# Fitting a helical minibinder to a MoaD/ThiS family protein

How does a binder cover a surface where greasy side chains lie beside charged ones and glycine-rich loops? Nonpolar groups gain by leaving water, while charges and backbone groups need partners to replace the water they lose. This is the problem posed by our target, a MoaD/ThiS family protein from Moorella, to a 93-residue minibinder. All structures here are computed, and every effect on binding is judged from the modelled interface rather than measured.

Target sequence: MRIAVRYLGPASSFSNTASDVLEFDRPVSLQQVLDTITARHNYNFTPPAWALLLEGRGVANENWAGILIEADAEITILPHLSGG

Starting binder: MSVVEMKFLASVETLEDIIEIFRERGQNEIADELEEAVREAKRNGTRIMRASLRNMRRVLEDARERLEAQPNTELLIAIVKITLSYVNSLLRQ

The two are predicted to dock like this:
């Protein structure tokens, strides 16, 4: 299973790349994908500074552990302003 | 440079990367309008930041409306909505 990650705007400065491809041999939660990104880039893309889209869906941070990815997917990370 | 100015420049950088996604997905008219707004914002820097933000808002609002009338645009609509929220937050400050 392959998960593509795209880092928009300043997100790419923290990842040092515009994109990643992550490979998993079994279904994983969205939280596990984010943990893999964190380990790879030594930076944690979490709210409120960042928004994460799974395909075209915004996903609130409290739901990441409960969302299972079972097929190839695309994740988009971009700046987010909380409050205001 | 102020925090608001840094966030403005981040929004311009984000829009610039969004243009590529729009072109990849066959939305060249919207991509052209976004590109013009980005070029104007980069040319002006922070000098007329609020005017640049209002122009970016206008183009993004138009983009959302046009995308909502088309099938299979969920990712693009989501990106536009998040970016609009960011721009609107800066305009409130």
């Amino acid at each position: 299973m392959r998960i593509a990650v795209r880092y928009l705007g300043p997100a790419s400065s923290f990842s040092n790349t515009a994109s990643d491809v992550l490979e998993f041999d079994r279904p994983v939660s969205l939280q596990q994908v984010l943990d893999t990104i964190t380990a790879r880039h030594n930076y944690n893309f979490t709210p409120p500074a960042w928004a994460l889209l799974l395909e075209g869906r915004g996903v609130a941070n409290e739901n990441w552990a409960g969302i299972l990815i079972e097929a190839d997917a695309e994740i988009t990370i971009l700046p987010h302003l909380s409050g205001g | 440079m102020s925090v608001v100015e840094m966030k403005f420049l981040a929004s311009v950088e984000t829009l610039e990367d969004i243009i590529e996604i729009f072109r990849e997905r066959g939305q060249n008219e919207i991509a052209d309008e976004l590109e013009e707004a980005v070029r104007e914002a980069k040319r002006n820097g922070t000098r007329i930041m609020r005017a640049s933000l209002r122009n970016m808002r206008r183009v993004l609002e138009d983009a959302r409306e046009r995308l909502e009338a088309q099938p299979n645009t969920e990712l693009l609509i989501a990106i536009v909505k998040i970016t609009l929220s960011y721009v609107n937050s800066l305009l409130r400050q």

The binder presents two helices. Helix 1 runs past target R6, L8, G9 and P10, while helix 4 crosses target A51, L53 and L78 and continues toward the tail, L81 to G84. Each candidate carries substitutions in the binder and is compared with the reference, the best design so far, from which it is made.

## The central patch and its borders

What happens if the starting binder takes A10F and R92F? The pair is predicted to be severely damaging. Binder A10 rests against target P10, and binder R92 hydrogen-bonds to the backbone of target G84. Phenylalanine cannot supply that bond, but the candidate has no reliable placement on the target, so we cannot tell which substitution is responsible.

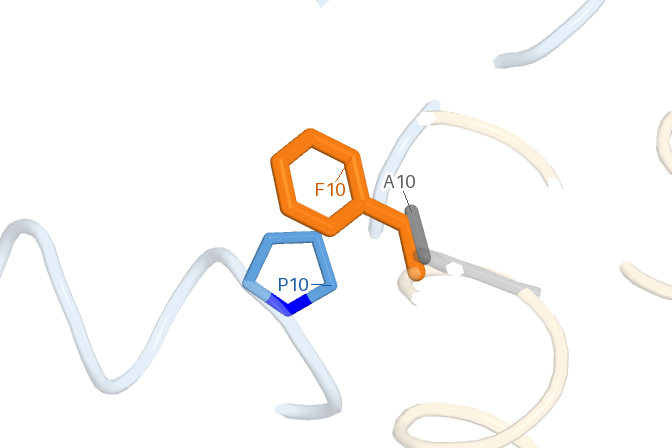
A10F beside target P10, with the old side chain gray, the new one orange and target residues blue. Here and below, any dashes link polar atoms that lie close in one sampled model; the text counts only contacts that most of the models share.

How about E13S with I82W? Affinity is expected to fall sharply. Binder E13 lies against target G9 and P10, while binder I82 sits on the nonpolar strand residues A51, L53 and L78 of the target. Tryptophan may be too large for that seat, though without a dependable model of the complex this is only an inference.

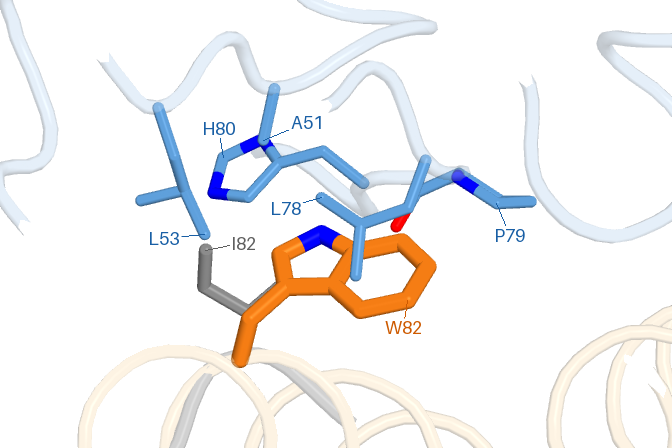
I82W, laid onto the earlier design's pose, near target A51, L53 and L78.

Suppose helix 1 receives both A10I and T14D? This is predicted to impair binding greatly, and the docking becomes uncertain. In the reference, binder A10 meets target P10 and binder T14 meets target P79. Aspartate would bring a charge against a nonpolar proline ring, a plausible cost that is not separated here from A10I.

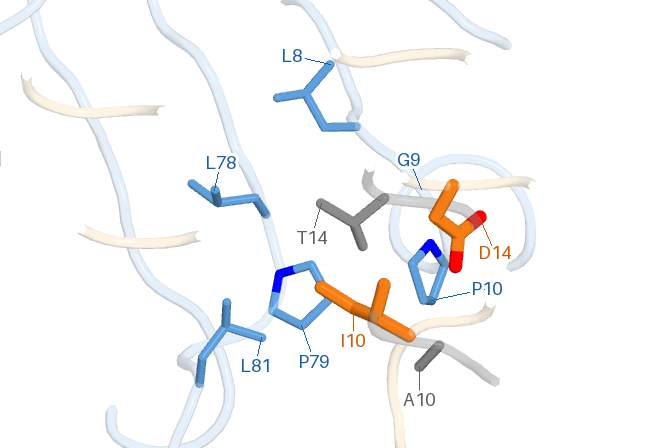
T14D and A10I among target L8, G9, P10 and P79.

What does I82W do in the company of R92T? The combination is expected to reduce affinity steeply. It replaces both the arginine that bonds to target G84 and the isoleucine on the central patch, and no trustworthy arrangement emerges. Two poor candidates now share I82W, which strengthens the suspicion of crowding without isolating it.

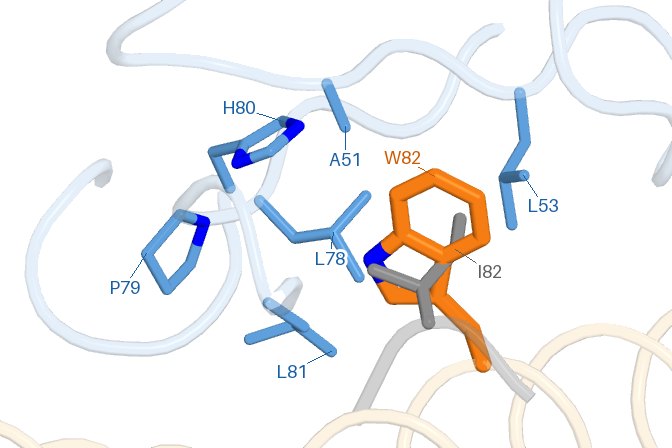
I82W with target A51, L53, L78 and P79 to L81.

And I21V together with A78S? These are predicted to improve binding. Binder V21 keeps the isoleucine's contact with target R6 but gives up target L8. Binder S78 stays against target L53, as alanine does, and adds a hydrogen bond to the backbone of target G56. Nearby, binder E74 gains a salt bridge with target R57. A small hydroxyl seems well suited to the place where nonpolar strand meets open loop, although the credit belongs to the pair. Both substitutions enter the reference.

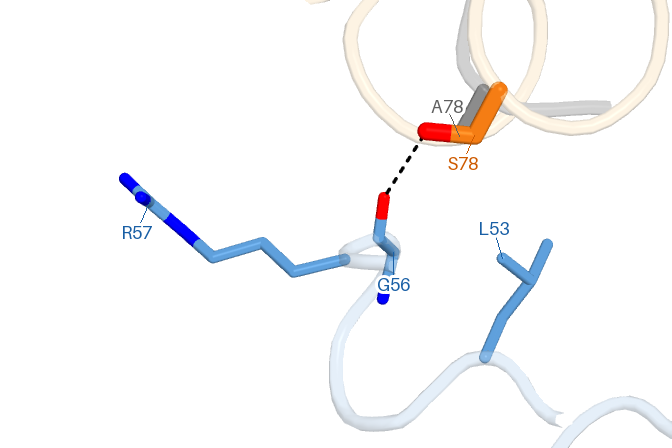
A78S beside target L53, G56 and R57.

How does this new reference respond to K7I and I82F? Its predicted binding is badly impaired. Binder K7 only grazes target G84 here, whereas binder I82 still covers target A51, L53 and L78. The new contacts cannot be read with confidence, but another aromatic ring at position 82 suggests that shape matters there as well as greasiness.

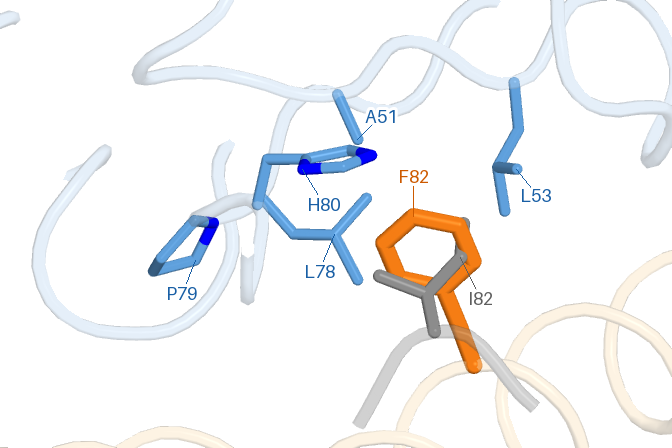
I82F facing target A51, L53 and L78.

What would you expect from L75Q and S85W, both in helix 4? They are predicted to be highly damaging. Binder L75 leans on target G56, and binder S85 just brushes target L81. Glutamine makes the first spot polar and tryptophan adds much bulk to the second. Either could be at fault, since the model finds no convincing way to seat this binder.

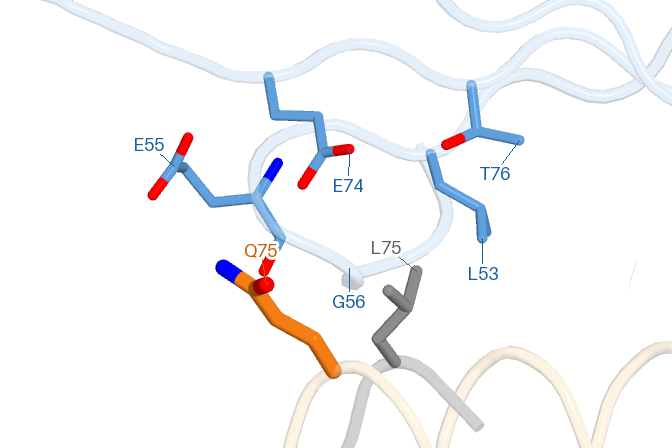
L75Q near target L53, E55 and G56.

What of T14E on its own? This single substitution is expected to reduce affinity drastically, leaving the binder's position unresolved. Threonine, short and neutral, fits against target P79. Glutamate is longer and charged, and would probably have to shed water with no positive partner to compensate. The same reading fits the earlier candidate containing T14D.

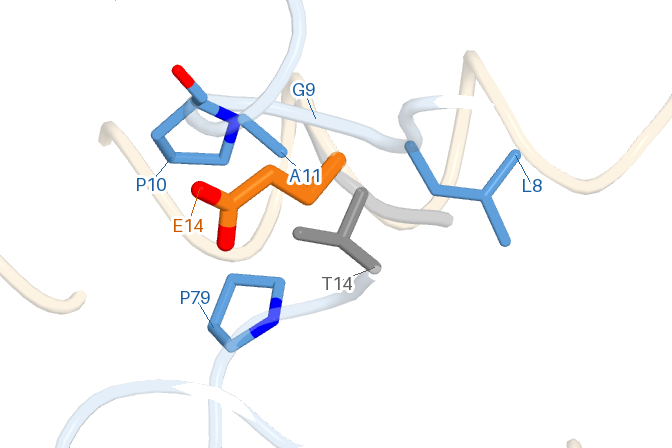
T14E, laid onto the earlier design's pose, near target L8, G9, P10 and P79.

## The loops and the tail

Where do I18V and the charge reversal E74R take us? Together they are expected to enhance affinity. Binder position 18 hardly reaches target L8 with either side chain. Binder R74 loses the glutamate's salt bridge with target R57, but lies along target G56 and R57 and hydrogen-bonds to the backbone of target E55. That fit apparently outweighs having two positive charges close together, though I18V may also contribute. Both are carried forward.

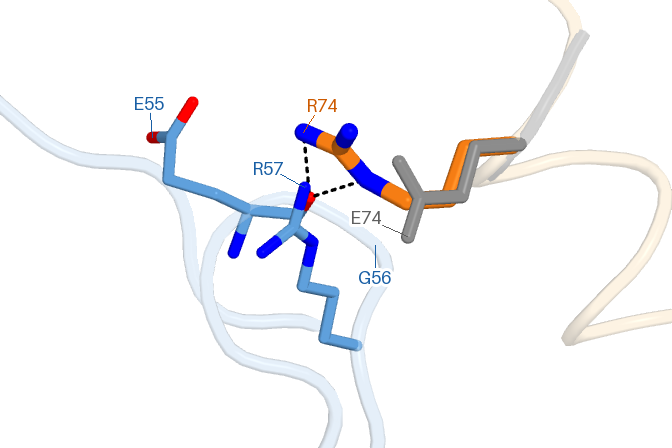
E74R beside target E55, G56 and R57.

Does it matter if we make K7Q alone? Yes, it is predicted to be advantageous. Where the lysine merely skims target S82, glutamine settles against target L81. Binder Y86 and L90 also gain contact with that leucine, and binder S89 gains a hydrogen bond to its backbone. A shorter, neutral side chain may let both helices close around the tail. Q7 joins the reference.

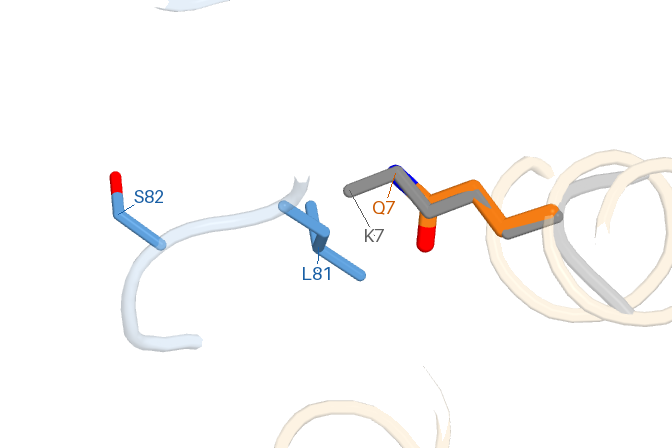
K7Q next to target L81 and S82.

What follows from A10P with R74Y? A large loss of affinity is predicted, with no credible bound arrangement. Binder A10 touches target P10 from within a helix, where proline removes a backbone hydrogen-bond donor and can cause a kink. Tyrosine, meanwhile, may not reproduce the bond from binder R74 to target E55. Both explanations remain open.

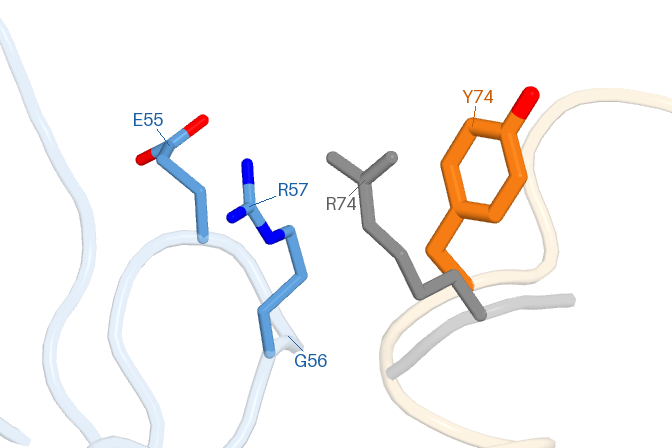
R74Y with target E55, G56 and R57.

And if we combine E24Y with R74G? This is predicted to impair binding severely. Binder E24 forms a salt bridge with target R6, whereas tyrosine finds no lasting partner. Glycine at binder position 74 loses the bond to target E55 and scarcely meets target G56. Binder I79 gains contact with target L8, but binder R25 now sits near the like charge of target R6. Losing polar anchors on both helices is the likely cost.

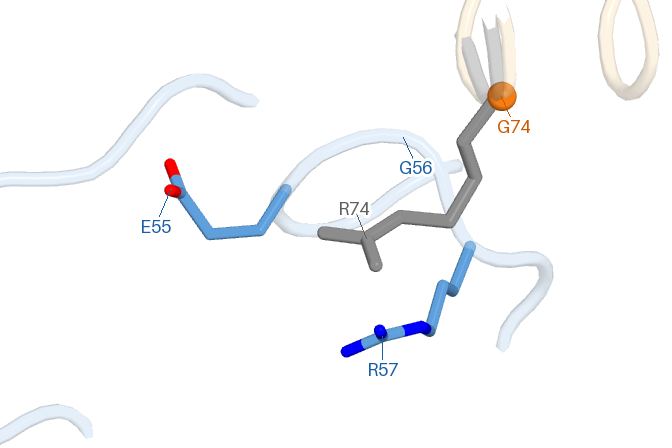
R74G at the target loop of E55, G56 and R57.

What does A10Y do by itself? It is predicted to be tolerated, with no clear gain, so the reference keeps alanine. Tyrosine maintains the contact with target P10, and binder E13 picks up a hydrogen bond to target S13. There appears to be room here, so size alone is a poor explanation for the earlier results with A10F and A10I.

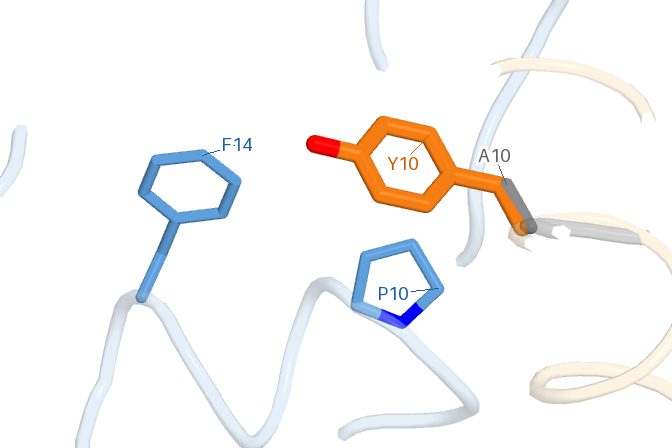
A10Y near target P10 and F14.

How do Q7I and Y86F fare? Affinity is expected to drop greatly. Binder I7 fails to keep the glutamine's hold on target L81, and binder F86 retains target P79 and L81 but loses H80. Binder S89 also loses its bond to target L81, binder L90 its contact with that leucine, and binder I82 its contact with target A51. The amide, the hydroxyl or both may help to position the tail.

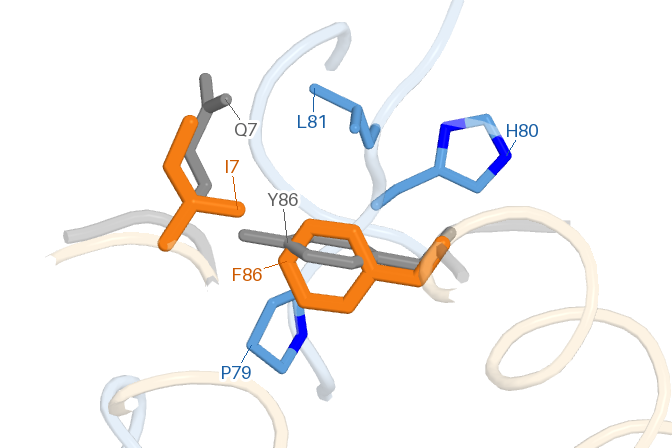
Y86F and Q7I around target P79, H80 and L81.

## Along the two helical faces

What comes of I79L with S89I? Predicted binding is essentially unchanged, and the reference stands. Binder L79 turns faint contacts with target L8 and L53 into firmer ones. Binder I89 spreads along target L81 to G83 but lacks the serine's hydrogen bond. Elsewhere, binder Y86 gains a bond to the backbone of target P79, while contacts with target P10, A51 and H80 are lost. The gains and losses seem to cancel.

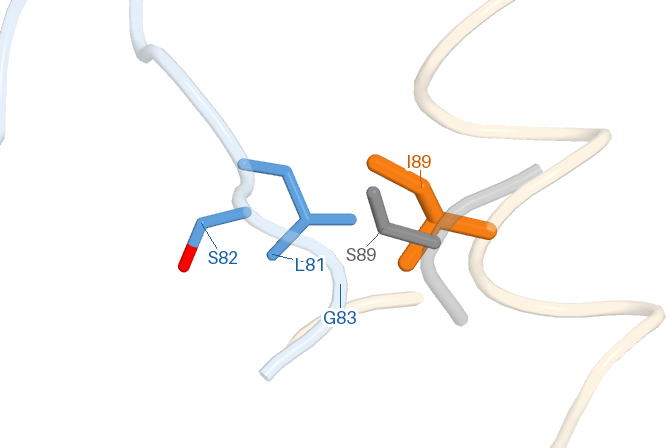
S89I alongside target L81, S82 and G83.

Now what about L75F and Y86M? They are expected to reduce affinity, though less steeply than the other losses we have seen. Binder F75 adds target L53 to the leucine's contact with target G56. Binder M86, however, keeps only target L81, releasing P79 and H80, and binder S89 loses its hydrogen bond to the tail. Flexible methionine is probably a poor stand-in for the broad tyrosine ring.

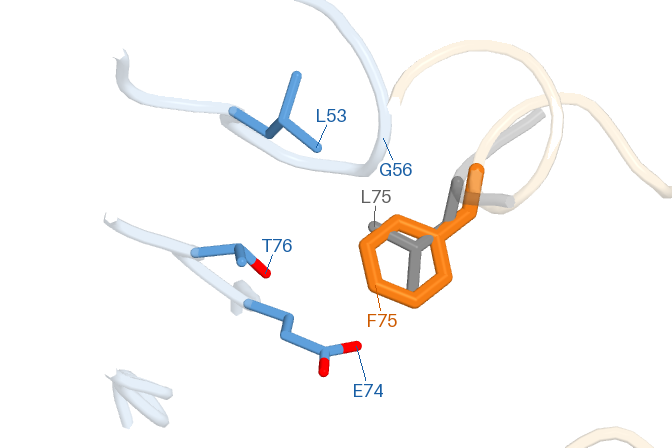
L75F near target L53, G56, E74 and T76.

Which way do D17S and S89R move the design? Neither way: they are predicted to be tolerated and are not carried forward. Binder S17 preserves the aspartate's contact with target L8 and its bond to the backbone of target G9, suggesting that this bond needs no charge. Binder R89 reaches along the tail and bonds to the backbone of target G83 in place of L81.

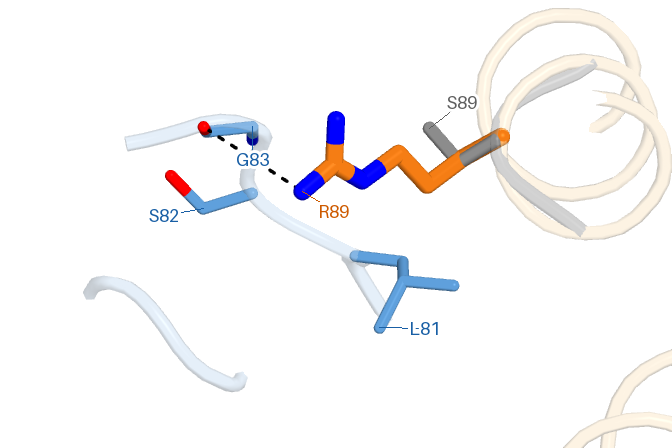
S89R with target L81, S82 and G83.

What happens when T14E is paired with E24W? The prediction is one of severe damage, with no reliable docking. The pair replaces the threonine against target P79 and removes the charge that pairs with target R6. Since T14E alone is already strongly unfavorable, we learn little about tryptophan at binder position 24.

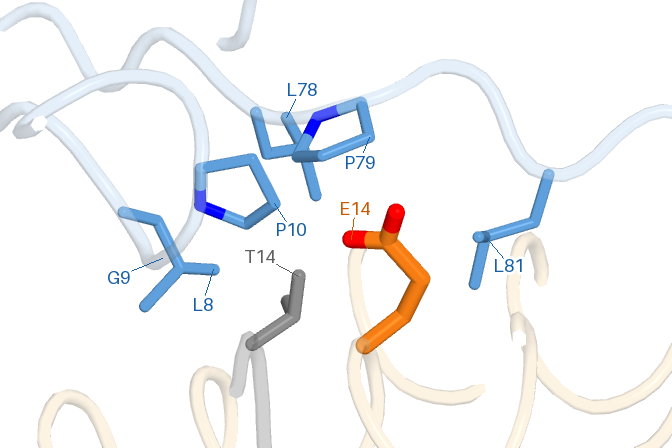
T14E among target L8, G9, P10, L78 and P79.

## The whole interface

The best design carries K7Q, I18V, I21V, E74R and A78S. It is predicted to bind far better than the starting binder, and its interface is modelled with confidence.

Final binder: MSVVEMQFLASVETLEDVIEVFRERGQNEIADELEEAVREAKRNGTRIMRASLRNMRRVLEDARERLEAQPNTRLLISIVKITLSYVNSLLRQ

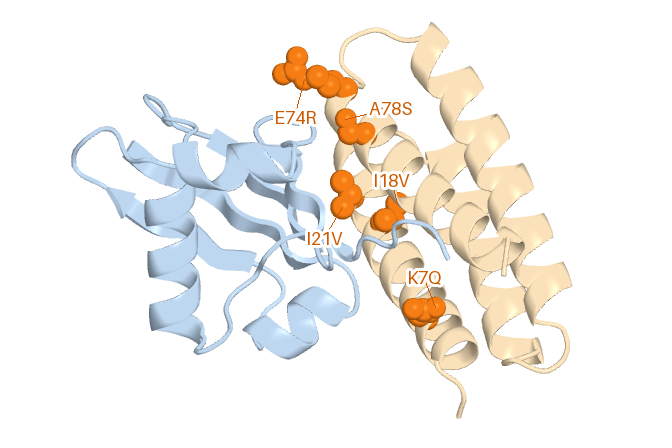
The final complex, with the target pale blue, the binder pale orange and side chains that differ from the start as orange spheres.

So what does this target want? At the center, the predictions favor isoleucine at binder position 82, on target A51, L53 and L78, and small, neutral threonine at 14, against target P79. At the tail, they favor binder Q7, Y86 and L90 gathered around target L81. At the target's E55 to R57 loop, they favor side chains that hydrogen-bond to backbone, binder S78 and R74, although each arrives with a second substitution. Binder E24 and R25 supply salt bridges to target R6 and E74 respectively.

There appears to be latitude at binder position 10 for tyrosine, at 17 for serine, at 79 for leucine and at 89 for isoleucine or arginine. The predictions argue most directly against a negative charge at position 14. On the evidence of paired substitutions, they also discourage aromatic rings at 82, proline within helix 1, replacing Y86, and stripping the polar contacts from positions 24 and 74.